# Variants of an antibody Fv designed against carboxymuconolactone decarboxylase

The target is a bacterial carboxymuconolactone decarboxylase: MAEQDRWEKGLAKFKEVYCGDVVALPRGSSDFFDLMIENLFGEVWTREALDQRDRRMLMLGAIAAMGESMTFGIQIKAALKNQELTPDQAREILVHMSQYVGYPRVAPLVGVVEQKIAEVAQAAEKSRNETDS

The starting Fv, with heavy and light chains each numbered sequentially: VH: QVQLVQSGAEVKKPGASVKVSCKAFGYTFILDAIHWVRQAPGQGLEWVGWINIFFDIINYAQKFQGRVTMTRDTSISTAYMELSRLRSDDTAVYYCARPDTAHGGMDIWGQGTMVTVSS VL: DIQMTQSPSSVSASVGDRVTIACRASESVSDFLNWYQQRPGKAPQLLIYAADNLESGVPSRFSGSGSGTDFTLTINSLQPEDFATYYCQQYYNAPVTFGGGTKLEIK

Folding the sequences together gives this model.
């Protein structure tokens, strides 16, 4: 495999982690995103000690503890699209995390998880209908 | 049906401002970006700038710095481009376009808005 | 800014001909190079993304090649609907930049 530029490696991982749901910025658009692409996605997410599912599970736990519902929803949707989690498993994350971070912090995520389950199911049915014709 | 629908043609005098709208249908606007590209009569494509809707991060081509403002209203899925201190050489068709999130190619274009600057 | 230079600026050809259009970047853009077709009076349409990938619905007579600084769009066996203007565009670095265009005219 040819050695990739750290930015290019990070961009490829970014697209894989978000399942194409978040538009990446061209290089040089923002120092914050350049560093995130290179460091977080290019260096950390590409390490072999944990696979992508395990890394996402850790990140979901951290985000639940922060109470950031929009960011949680983006990650849950990507996990469902990549078949890293089933709908029942996505719900179980909330059952588990409420015990550690508290019900008030997790409660706003219940609706988010159900919304993302519905969105993925709807997109999968549409894709299936287009293929079957 | 994913599409971008732009506001109608404008006729302006030199020194005025114009604000072109670009309304998105059939996809999640907040996770997208919008490029603005113009084309003077008989000329090539010229990038004006872009706005990342999710992060509200904006880059303008240097030629337009100080005269262009790109904004968005996520409640109505609409992006705007305002160009001020208009000159006759700003006469062009102004397009909005969406990059594909996976590969970045501008795969959805608005129909274009003709802006004519004449005295 | 990355300058994109297209050549030729125009070409005359007949239906059935093979046409090659070149695009050169002033510095490497890796494979982040798109090609667009624009018919008179219409908005541009994406033909090729990432140097050599055909957009959905684009006929197989179109192909792209290249990486780094030198890129080529090839049209095999021209059809009447292919007479249009073609633009390359890099998406590697901000600001995004277009080539000057190549007008393909019927001979």
């Amino acid at each position: 495999m040819a050695e990739q530029d750290r930015w290019e490696k990070g961009l490829a991982k970014f697209k894989e982690v978000y399942c194409g749901d978040v538009v990446a910025l061209p290089r040089g658009s923002s120092d914050f995103f350049d560093l995130m692409i290179e460091n977080l996605f290019g260096e950390v997410w590409t390490r072999e000690a944990l696979d992508q599912r395990d890394r996402r599970m850790l990140m979901l736990g951290a985000i639940a503890a922060m109470g950031e519902s929009m960011t949680f929803g983006i990650q849950i949707k990507a996990a469902l699209k990549n078949q890293e989690l089933t709908p029942d498993q996505a719900r179980e994350i909330l059952v588990h995390m409420s015990q550690y971070v508290g019900y008030p912090r997790v409660a706003p995520l219940v609706g988010v998880v159900e919304q993302k389950i519905a969105e993925v199911a709807q997109a999968a049915e549409k894709s299936r209908n287009e293929t079957d014709s | 049906q994913v599409q971008l629908v732009q506001s109608g043609a404008e006729v302006k005098k030199p020194g005025a401002s114009v604000k072109v709208s670009c309304k998105a249908f059939g996809y999640t606007f907040i996770l997208d970006a919008i490029h603005w590209v113009r084309q003077a009569p008989g000329q090539g494509l010229e990038w004006v700038g872009w706005i990342n809707i999710f992060f509200d991060i904006i880059n303008y081509a240097q030629k337009f710095q100080g005269r262009v403002t790109m904004t968005r209203d996520t409640s109505i899925s609409t992006a705007y481009m305002e160009l001020s201190r208009l000159r006759s050489d700003d006469t062009a068709v102004y397009y909005c376009a969406r990059p594909d999130t996976a590969h970045g190619g501008m795969d959805i274009w608005g129909q274009g808005t003709m802006v004519t600057v004449s005295s | 800014d990355i300058q994109m230079t297209q050549s030729p600026s125009s070409v005359s050809a007949s239906v059935g001909d093979r046409v090659t259009i070149a695009c050169r970047a002033s510095e490497s853009v890796s494979d982040f190079l798109n090609w667009y077709q624009q018919r008179p009076g219409k908005a541009p349409q994406l033909l090729i993304y990432a140097a050599d990938n055909l957009e959905s619905g684009v006929p197989s007579r179109f192909s792209g090649s290249g990486s780094g600084t030198d890129f080529t769009l090839t049209i095999n066996s021209l059809q009447p609907e292919d007479f249009a203007t073609y633009y390359c565009q890099q998406y590697y670095n901000a600001p995004v930049t277009f080539g000057g265009g190549t007008k393909l005219e019927i001979k």

All structures and binding outcomes described here are computed predictions, not experimental measurements.

## Round 1: heavy Leu31Asn/Thr101Pro

Heavy Leu31Asn/Thr101Pro leaves predicted affinity about the same. In CDR-H1, Asn31 only grazes the target, as leucine does. In CDR-H3, Thr101 hydrogen-bonds to the backbone of target Gly20 and rests against Val22 and Val23, whereas proline, lacking a hydroxyl, simply lies against target Asp21 and Val23. New nonpolar contacts by heavy Phe54 and Phe55 may offset the lost bond. The starting design remains the parent sequence.

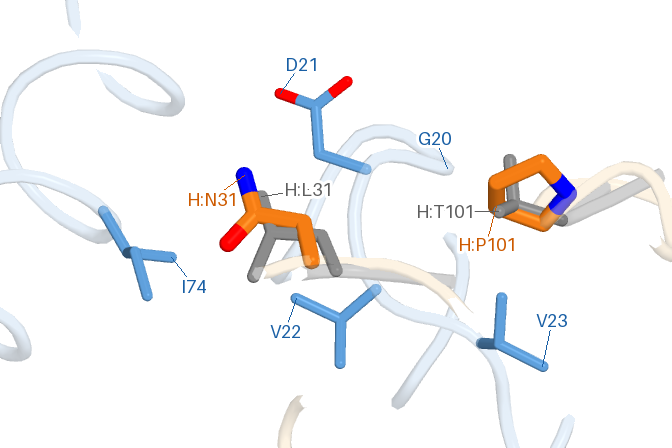
Heavy Leu31Asn/Thr101Pro, with old side chains in gray, new ones in orange, and target Gly20 to Val23 and Ile74 in blue. Throughout, dashed lines are the polar contacts of just the one model drawn; a bond that most other predictions lack is treated as absent in the text.

## Round 2: heavy Ile57Trp/Pro99Tyr

With heavy Ile57Trp/Pro99Tyr, predicted affinity is far lower. In the parent sequence, Ile57 of CDR-H2 sits against target Leu25 and Phe33, and Pro99 of CDR-H3 brushes target Val23. The variant cannot be placed reliably on the target, so its contacts are unknown. The large aromatic rings may crowd the interface, or losing proline may alter the loop. Neither replacement can be blamed alone, and both are dropped.

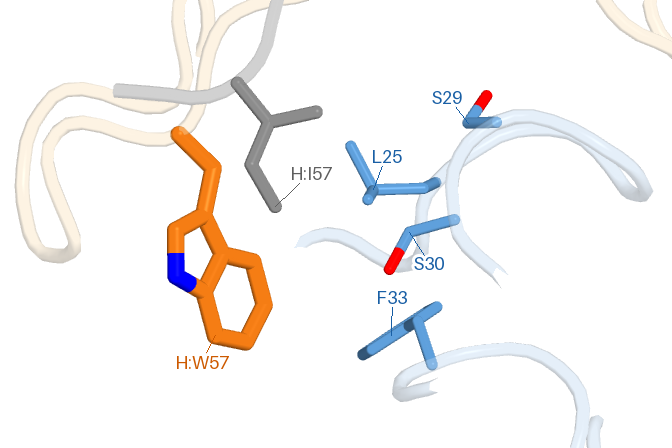
Heavy Ile57Trp with target Leu25, Ser29, Ser30 and Phe33.

## Round 3: heavy Leu31Asn

On its own, heavy Leu31Asn is computed to be neutral and is not kept. Both side chains skim target Asp21, Val22, Val23 and Ile74, which suggests that leucine buries little nonpolar surface here. Nearby gains, including a hydrogen bond from heavy Asn52 to the backbone of target Val23, bring no evident benefit.

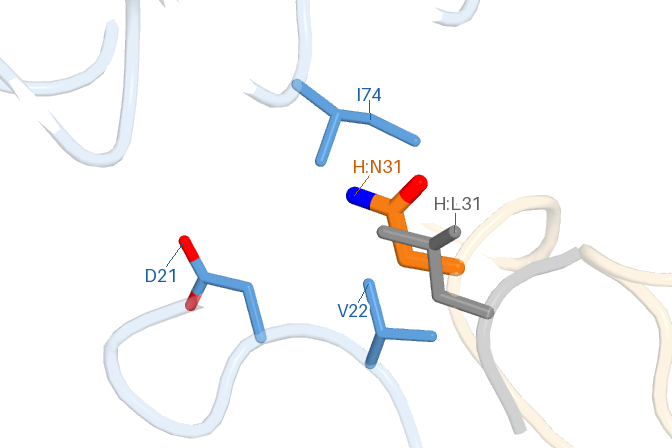
Heavy Leu31Asn beside target Asp21, Val22 and Ile74.

## Round 4: heavy Phe55Met

The heavy Phe55Met variant is expected to bind about as well as the parent sequence. The CDR-H2 phenylalanine leans on target Phe33, while methionine meets the adjacent Phe32. A flexible hydrophobic side chain seems able to stand in for the ring against this aromatic patch. Phenylalanine stays.

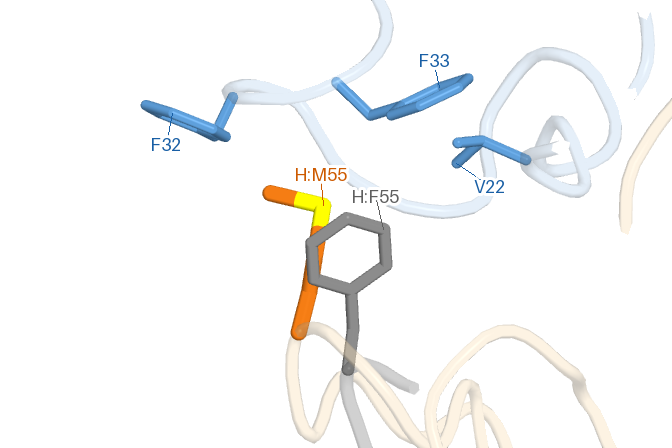
Heavy Phe55Met with target Val22, Phe32 and Phe33.

## Round 5: heavy His103Tyr

Predicted affinity is essentially unchanged by heavy His103Tyr. Either ring at this CDR-H3 position makes only glancing contact with target Lys15. Elsewhere, heavy Thr101 settles against target Gly20 and light Tyr91 hydrogen-bonds to the backbone of target Ala24, without apparent advantage. Histidine is retained.

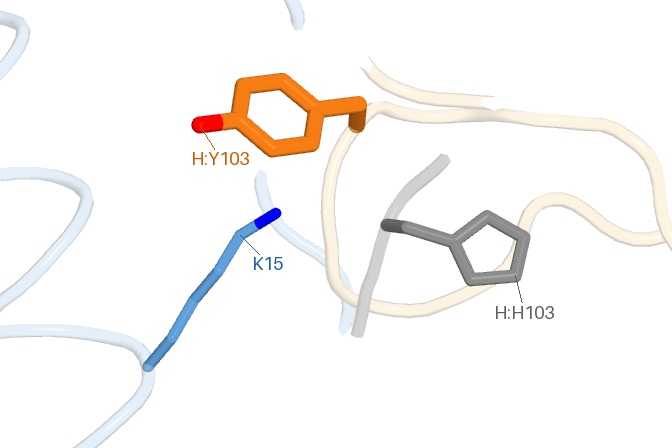
Heavy His103Tyr near target Lys15.

## Round 6: light Tyr92Val

Light Tyr92Val is computed to be strongly unfavorable and is discarded. Tyr92 in CDR-L3 lies against target Trp7, Glu8 and Arg27, hydrogen-bonds to Glu8 and Arg27, and also pairs its backbone with that of Arg27. No dependable bound arrangement emerges for the variant. A short, branched valine probably cannot span the target helix and loop as the aromatic ring does.

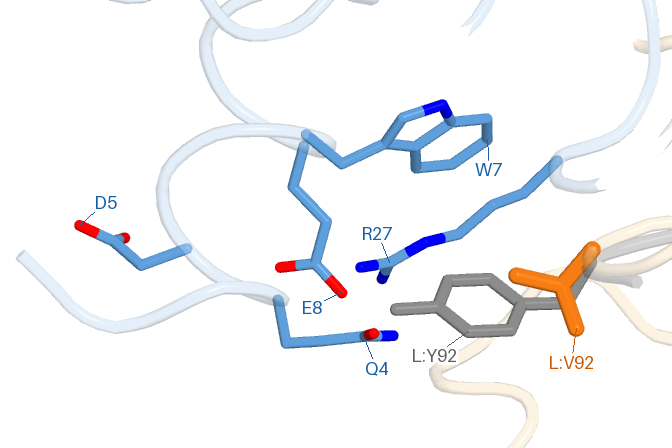
Light Tyr92Val with target Asp5, Trp7, Glu8 and Arg27.

## Round 7: heavy Asp32Met

Heavy Asp32Met has little effect on predicted affinity and is not adopted. Aspartate and methionine each have only marginal contact with target Val23. Exchanging a charge for a longer nonpolar chain therefore appears to add no useful packing at this CDR-H1 position.

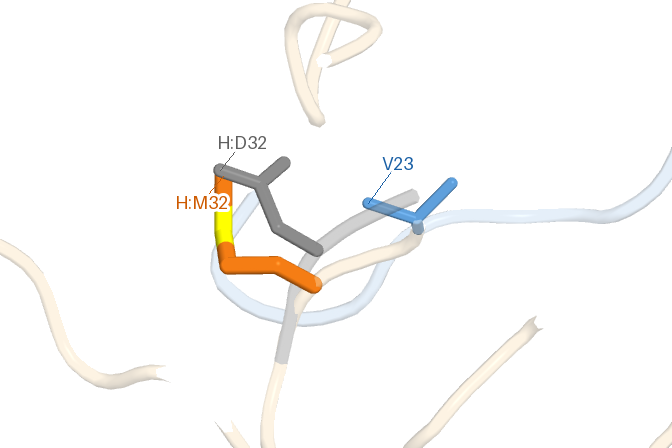
Heavy Asp32Met next to target Val23.

## Round 8: heavy Leu31Asn/light Asp31Thr

The combination heavy Leu31Asn/light Asp31Thr is computed to be neutral. Heavy Asn31 remains at the fringe of the interface, now brushing only target Asp21 and Val23. Light position 31, in CDR-L1, has no consistent target contact with either side chain, which may be why removing its charge matters little. The parent sequence stands.

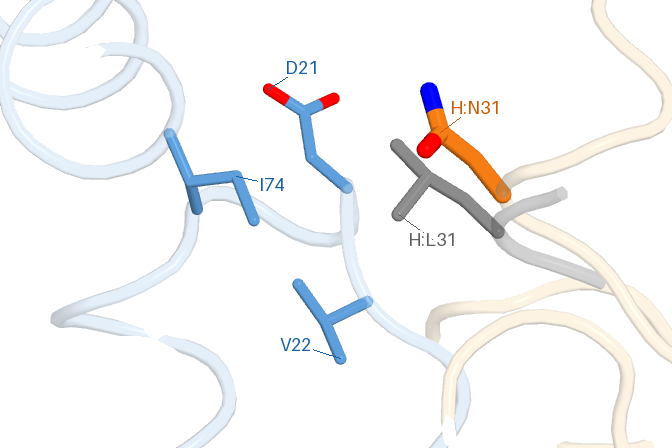
Heavy Leu31Asn with target Asp21, Val22 and Ile74.

## Round 9: heavy Leu31Asn/light Tyr91Gly

Heavy Leu31Asn/light Tyr91Gly gives a predicted affinity similar to that of the parent sequence. Heavy Asn31 keeps the faint contacts of leucine, and light residue 91 just reaches target Pro26 as either tyrosine or glycine. Unlike its CDR-L3 neighbor Tyr92, this ring seems to contribute little to the interface. Neither replacement is kept.

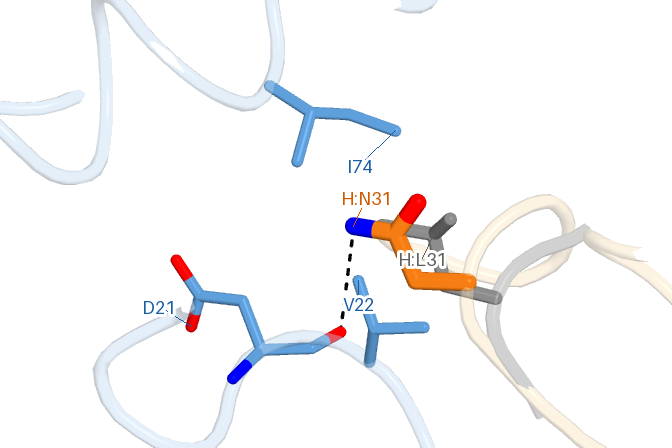
Target Asp21, Val22 and Ile74 around heavy Leu31Asn.

## Round 10: heavy Thr101Val/light Tyr92Trp

The heavy Thr101Val/light Tyr92Trp variant is expected to be a comparable binder and is not carried forward. Heavy Val101 gives up the hydrogen bond to target Gly20 but lies along Gly20 to Val23. Light Trp92 preserves the packing against target Trp7, Glu8 and Arg27 and the backbone bond to Arg27. The tyrosine's side-chain hydrogen bonds disappear, while light Asn93 gains one to target Arg27. Set beside round 6, this suggests that aromatic bulk matters more than the hydroxyl at light 92, although the two replacements could mask each other.

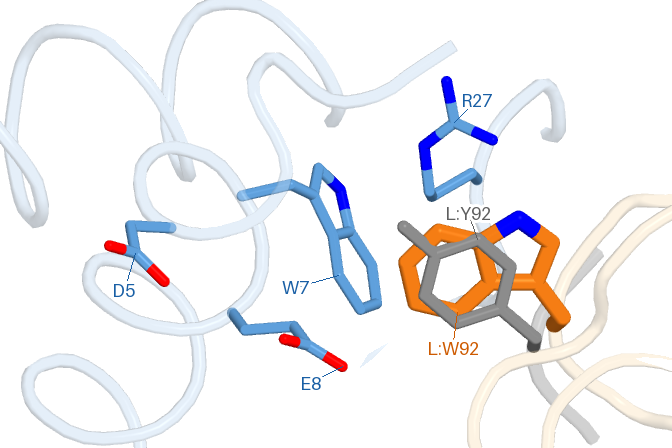
Light Tyr92Trp with target Asp5, Trp7, Glu8 and Arg27.

## Round 11: heavy Thr101Asn/light Ser30Gly

Predicted affinity holds steady with heavy Thr101Asn/light Ser30Gly. Heavy Asn101 hydrogen-bonds to the target backbone at Asp21 instead of Gly20 and stays against Val22 and Val23. In CDR-L1, glycine removes the serine's hydrogen bond to target Glu8. That bond may be dispensable, or its loss may be balanced by changes such as a new contact between heavy Phe55 and target Met36. The pair is set aside.

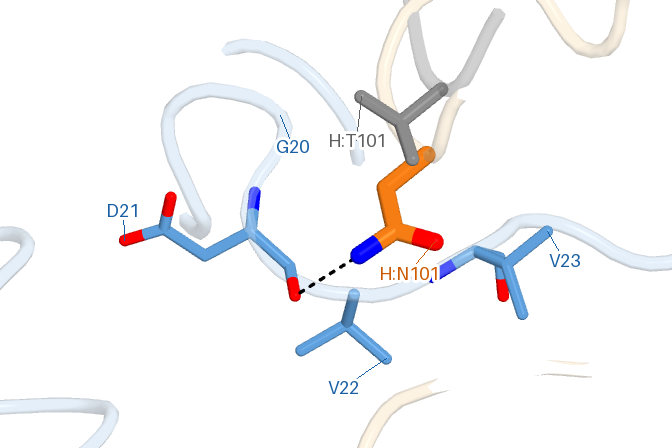
Heavy Thr101Asn alongside target Gly20 to Val23.

## Round 12: heavy Leu31Phe/Asn59Leu

Heavy Leu31Phe/Asn59Leu is computed to make little difference. Phe31 reaches target Ile74 more fully than leucine does. In CDR-H2, Leu59 still touches target Ser29 but cannot form the asparagine's hydrogen bond to it. The gain and loss may cancel, or both may be minor, and the parent sequence is unchanged.

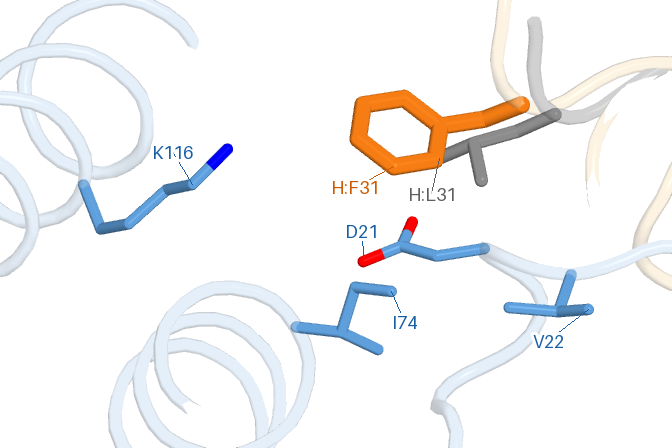
Heavy Leu31Phe with target Asp21, Val22, Ile74 and Lys116.

## Round 13: heavy Gly104Asp

Predicted affinity is higher with heavy Gly104Asp, which enters the parent sequence. The CDR-H3 glycine has no lasting target contact, whereas aspartate forms a salt bridge with target Lys15 and a hydrogen bond to the backbone of Ala24. A backbone hydrogen bond to that lysine shifts from heavy Ala102 to Thr101, and light Phe32 gains contact with target Glu8. The benefit plausibly comes from a short carboxylate that both complements the positive charge on the target helix and anchors the nearby loop.

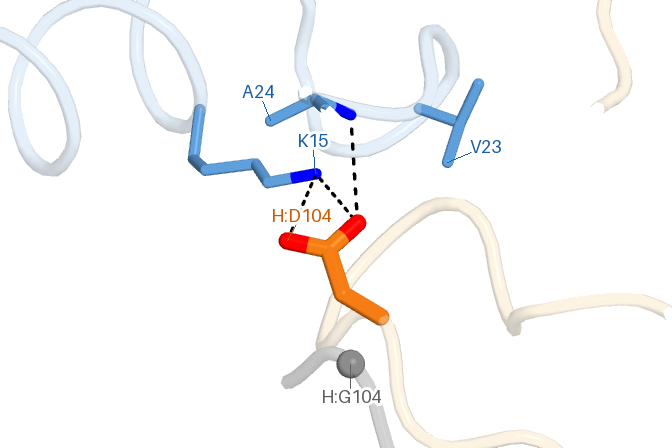
Heavy Gly104Asp with target Lys15, Val23 and Ala24.

## Round 14: heavy Thr101Pro/light Ala94Asn

The heavy Thr101Pro/light Ala94Asn variant is expected to be a stronger binder and becomes the parent sequence. Heavy Pro101 loses the hydrogen bond to target Gly20 but keeps the backbone bond to Lys15 and the packing along Asp21 to Val23. Light Asn94, like alanine, pairs its backbone with that of target Arg27 and rests on Ser29. Heavy Phe55 gains contact with target Phe14 and Val22.

Contacts at the replaced positions do not explain the improvement. Proline may stiffen CDR-H3 usefully, but it brings no gain in the different background of round 1, so neither replacement can take sole credit.

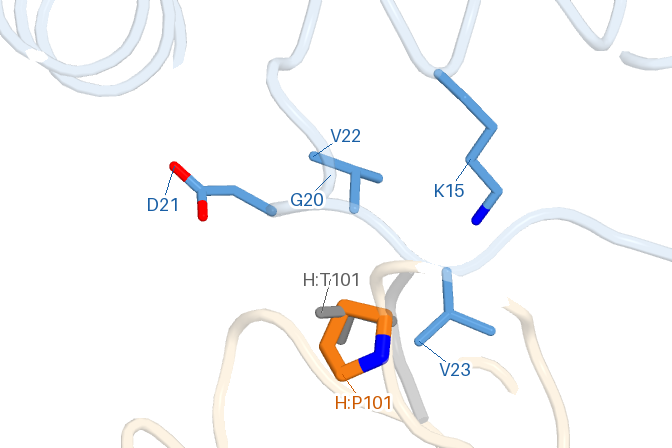
Heavy Thr101Pro with target Lys15 and Gly20 to Val23.

## Round 15: heavy Pro101Trp/Ala102Glu

Heavy Pro101Trp/Ala102Glu is computed to be unfavorable and is rejected. Trp101 spreads over target Lys15, Cys19, Asp21 and Val23 but leaves Val22. The backbone hydrogen bond to target Lys15 passes to heavy Glu102, which lacks alanine's backbone pairing with target Gly20. Heavy Asp104 also loses its bond to target Ala24, and new contacts by heavy Leu31 and Asn52 do not compensate. The bulky indole may displace the loop, or glutamate may sit poorly near target Asp21.

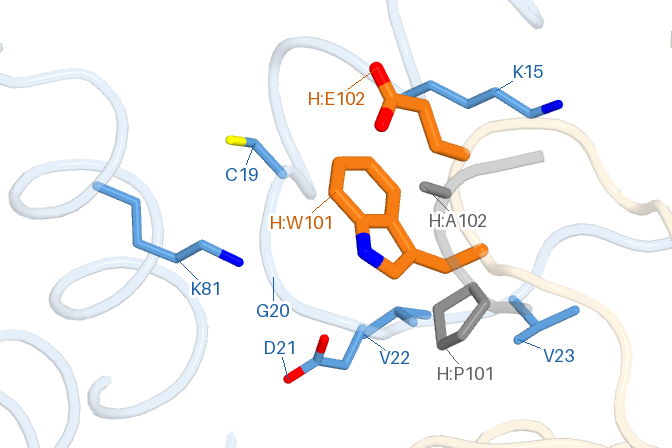
Heavy Pro101Trp/Ala102Glu with target Lys15, Cys19 to Val23 and Lys81.

## Round 16: heavy Asp32Asn/light Asn93Tyr

With heavy Asp32Asn/light Asn93Tyr, predicted affinity is higher, and both replacements join the parent sequence. Heavy Asn32 fits against target Val23, which aspartate only skims. Light Asn93 grazes target Pro26 and Arg27, whereas tyrosine lies firmly against Arg27. Aromatic rings suit arginine's flat guanidinium group, and a compact neutral amide may approach valine more easily than a carboxylate can. Round 7 suggests that removing the charge at heavy 32 is not enough in itself, and the two contributions here are not separated.

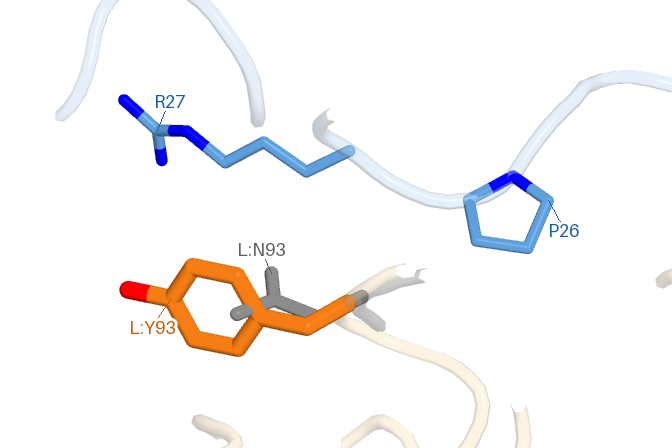
Light Asn93Tyr beside target Pro26 and Arg27.

## Round 17: heavy Ala102Ser

Heavy Ala102Ser leaves predicted affinity about level. In the current parent sequence, alanine lightly touches target Lys15 and Gly20, while serine forms a backbone-to-backbone hydrogen bond with Gly20. That bond does not use the added hydroxyl, which may explain the lack of benefit. Alanine is retained.

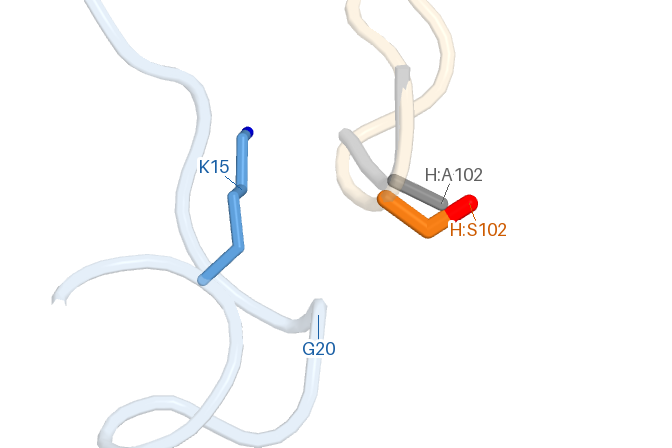
Heavy Ala102Ser with target Lys15 and Gly20.

## Heavy Asp32Asn/Thr101Pro/Gly104Asp with light Asn93Tyr/Ala94Asn

The best design overall is that of round 16, which is expected to be a far stronger binder than the starting Fv and has a confidently modelled interface.

Its sequence is: VH: QVQLVQSGAEVKKPGASVKVSCKAFGYTFILNAIHWVRQAPGQGLEWVGWINIFFDIINYAQKFQGRVTMTRDTSISTAYMELSRLRSDDTAVYYCARPDPAHDGMDIWGQGTMVTVSS VL: DIQMTQSPSSVSASVGDRVTIACRASESVSDFLNWYQQRPGKAPQLLIYAADNLESGVPSRFSGSGSGTDFTLTINSLQPEDFATYYCQQYYYNPVTFGGGTKLEIK

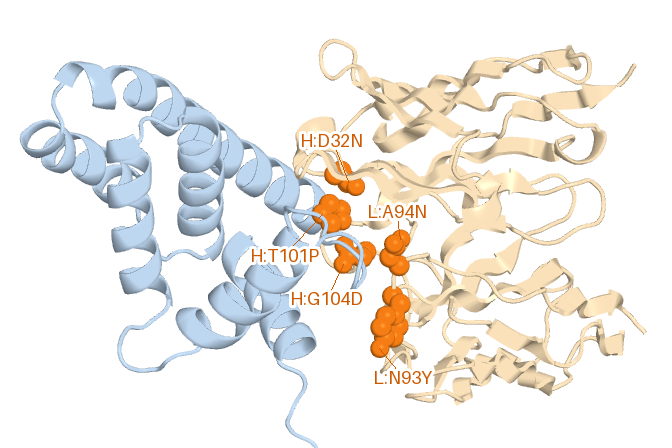
The whole final complex, with the target pale blue, the binder pale orange, and side chains that differ from the start as orange spheres.

## What the predictions favor for this target

The predictions favor a binder that follows the target loop from Asp21 to Ser30 while engaging the neighboring helices. The clearest evidence supports a short acidic residue at heavy 104, facing target Lys15 and Ala24, and a large aromatic at light 92, spanning target Trp7, Glu8 and Arg27. Heavy Pro101 with light Asn94, and heavy Asn32 with light Tyr93, are favored as pairs.

In the modelled complex, CDR-H2 supplies a hydrophobic face. Heavy Trp50 and Ile57 meet target Leu25, heavy Phe54 meets target Val22 and Ile74, and heavy Phe55, where methionine is tolerated, meets target Phe14, Leu25, Phe33 and Met36.

The predictions argue against shrinking light 92 to valine and against the bulky heavy pairs Ile57Trp/Pro99Tyr and Pro101Trp/Ala102Glu. The replacements tried at heavy 31 and 103 and light 31 and 91 offer little, and an extra contact does not by itself imply higher predicted affinity.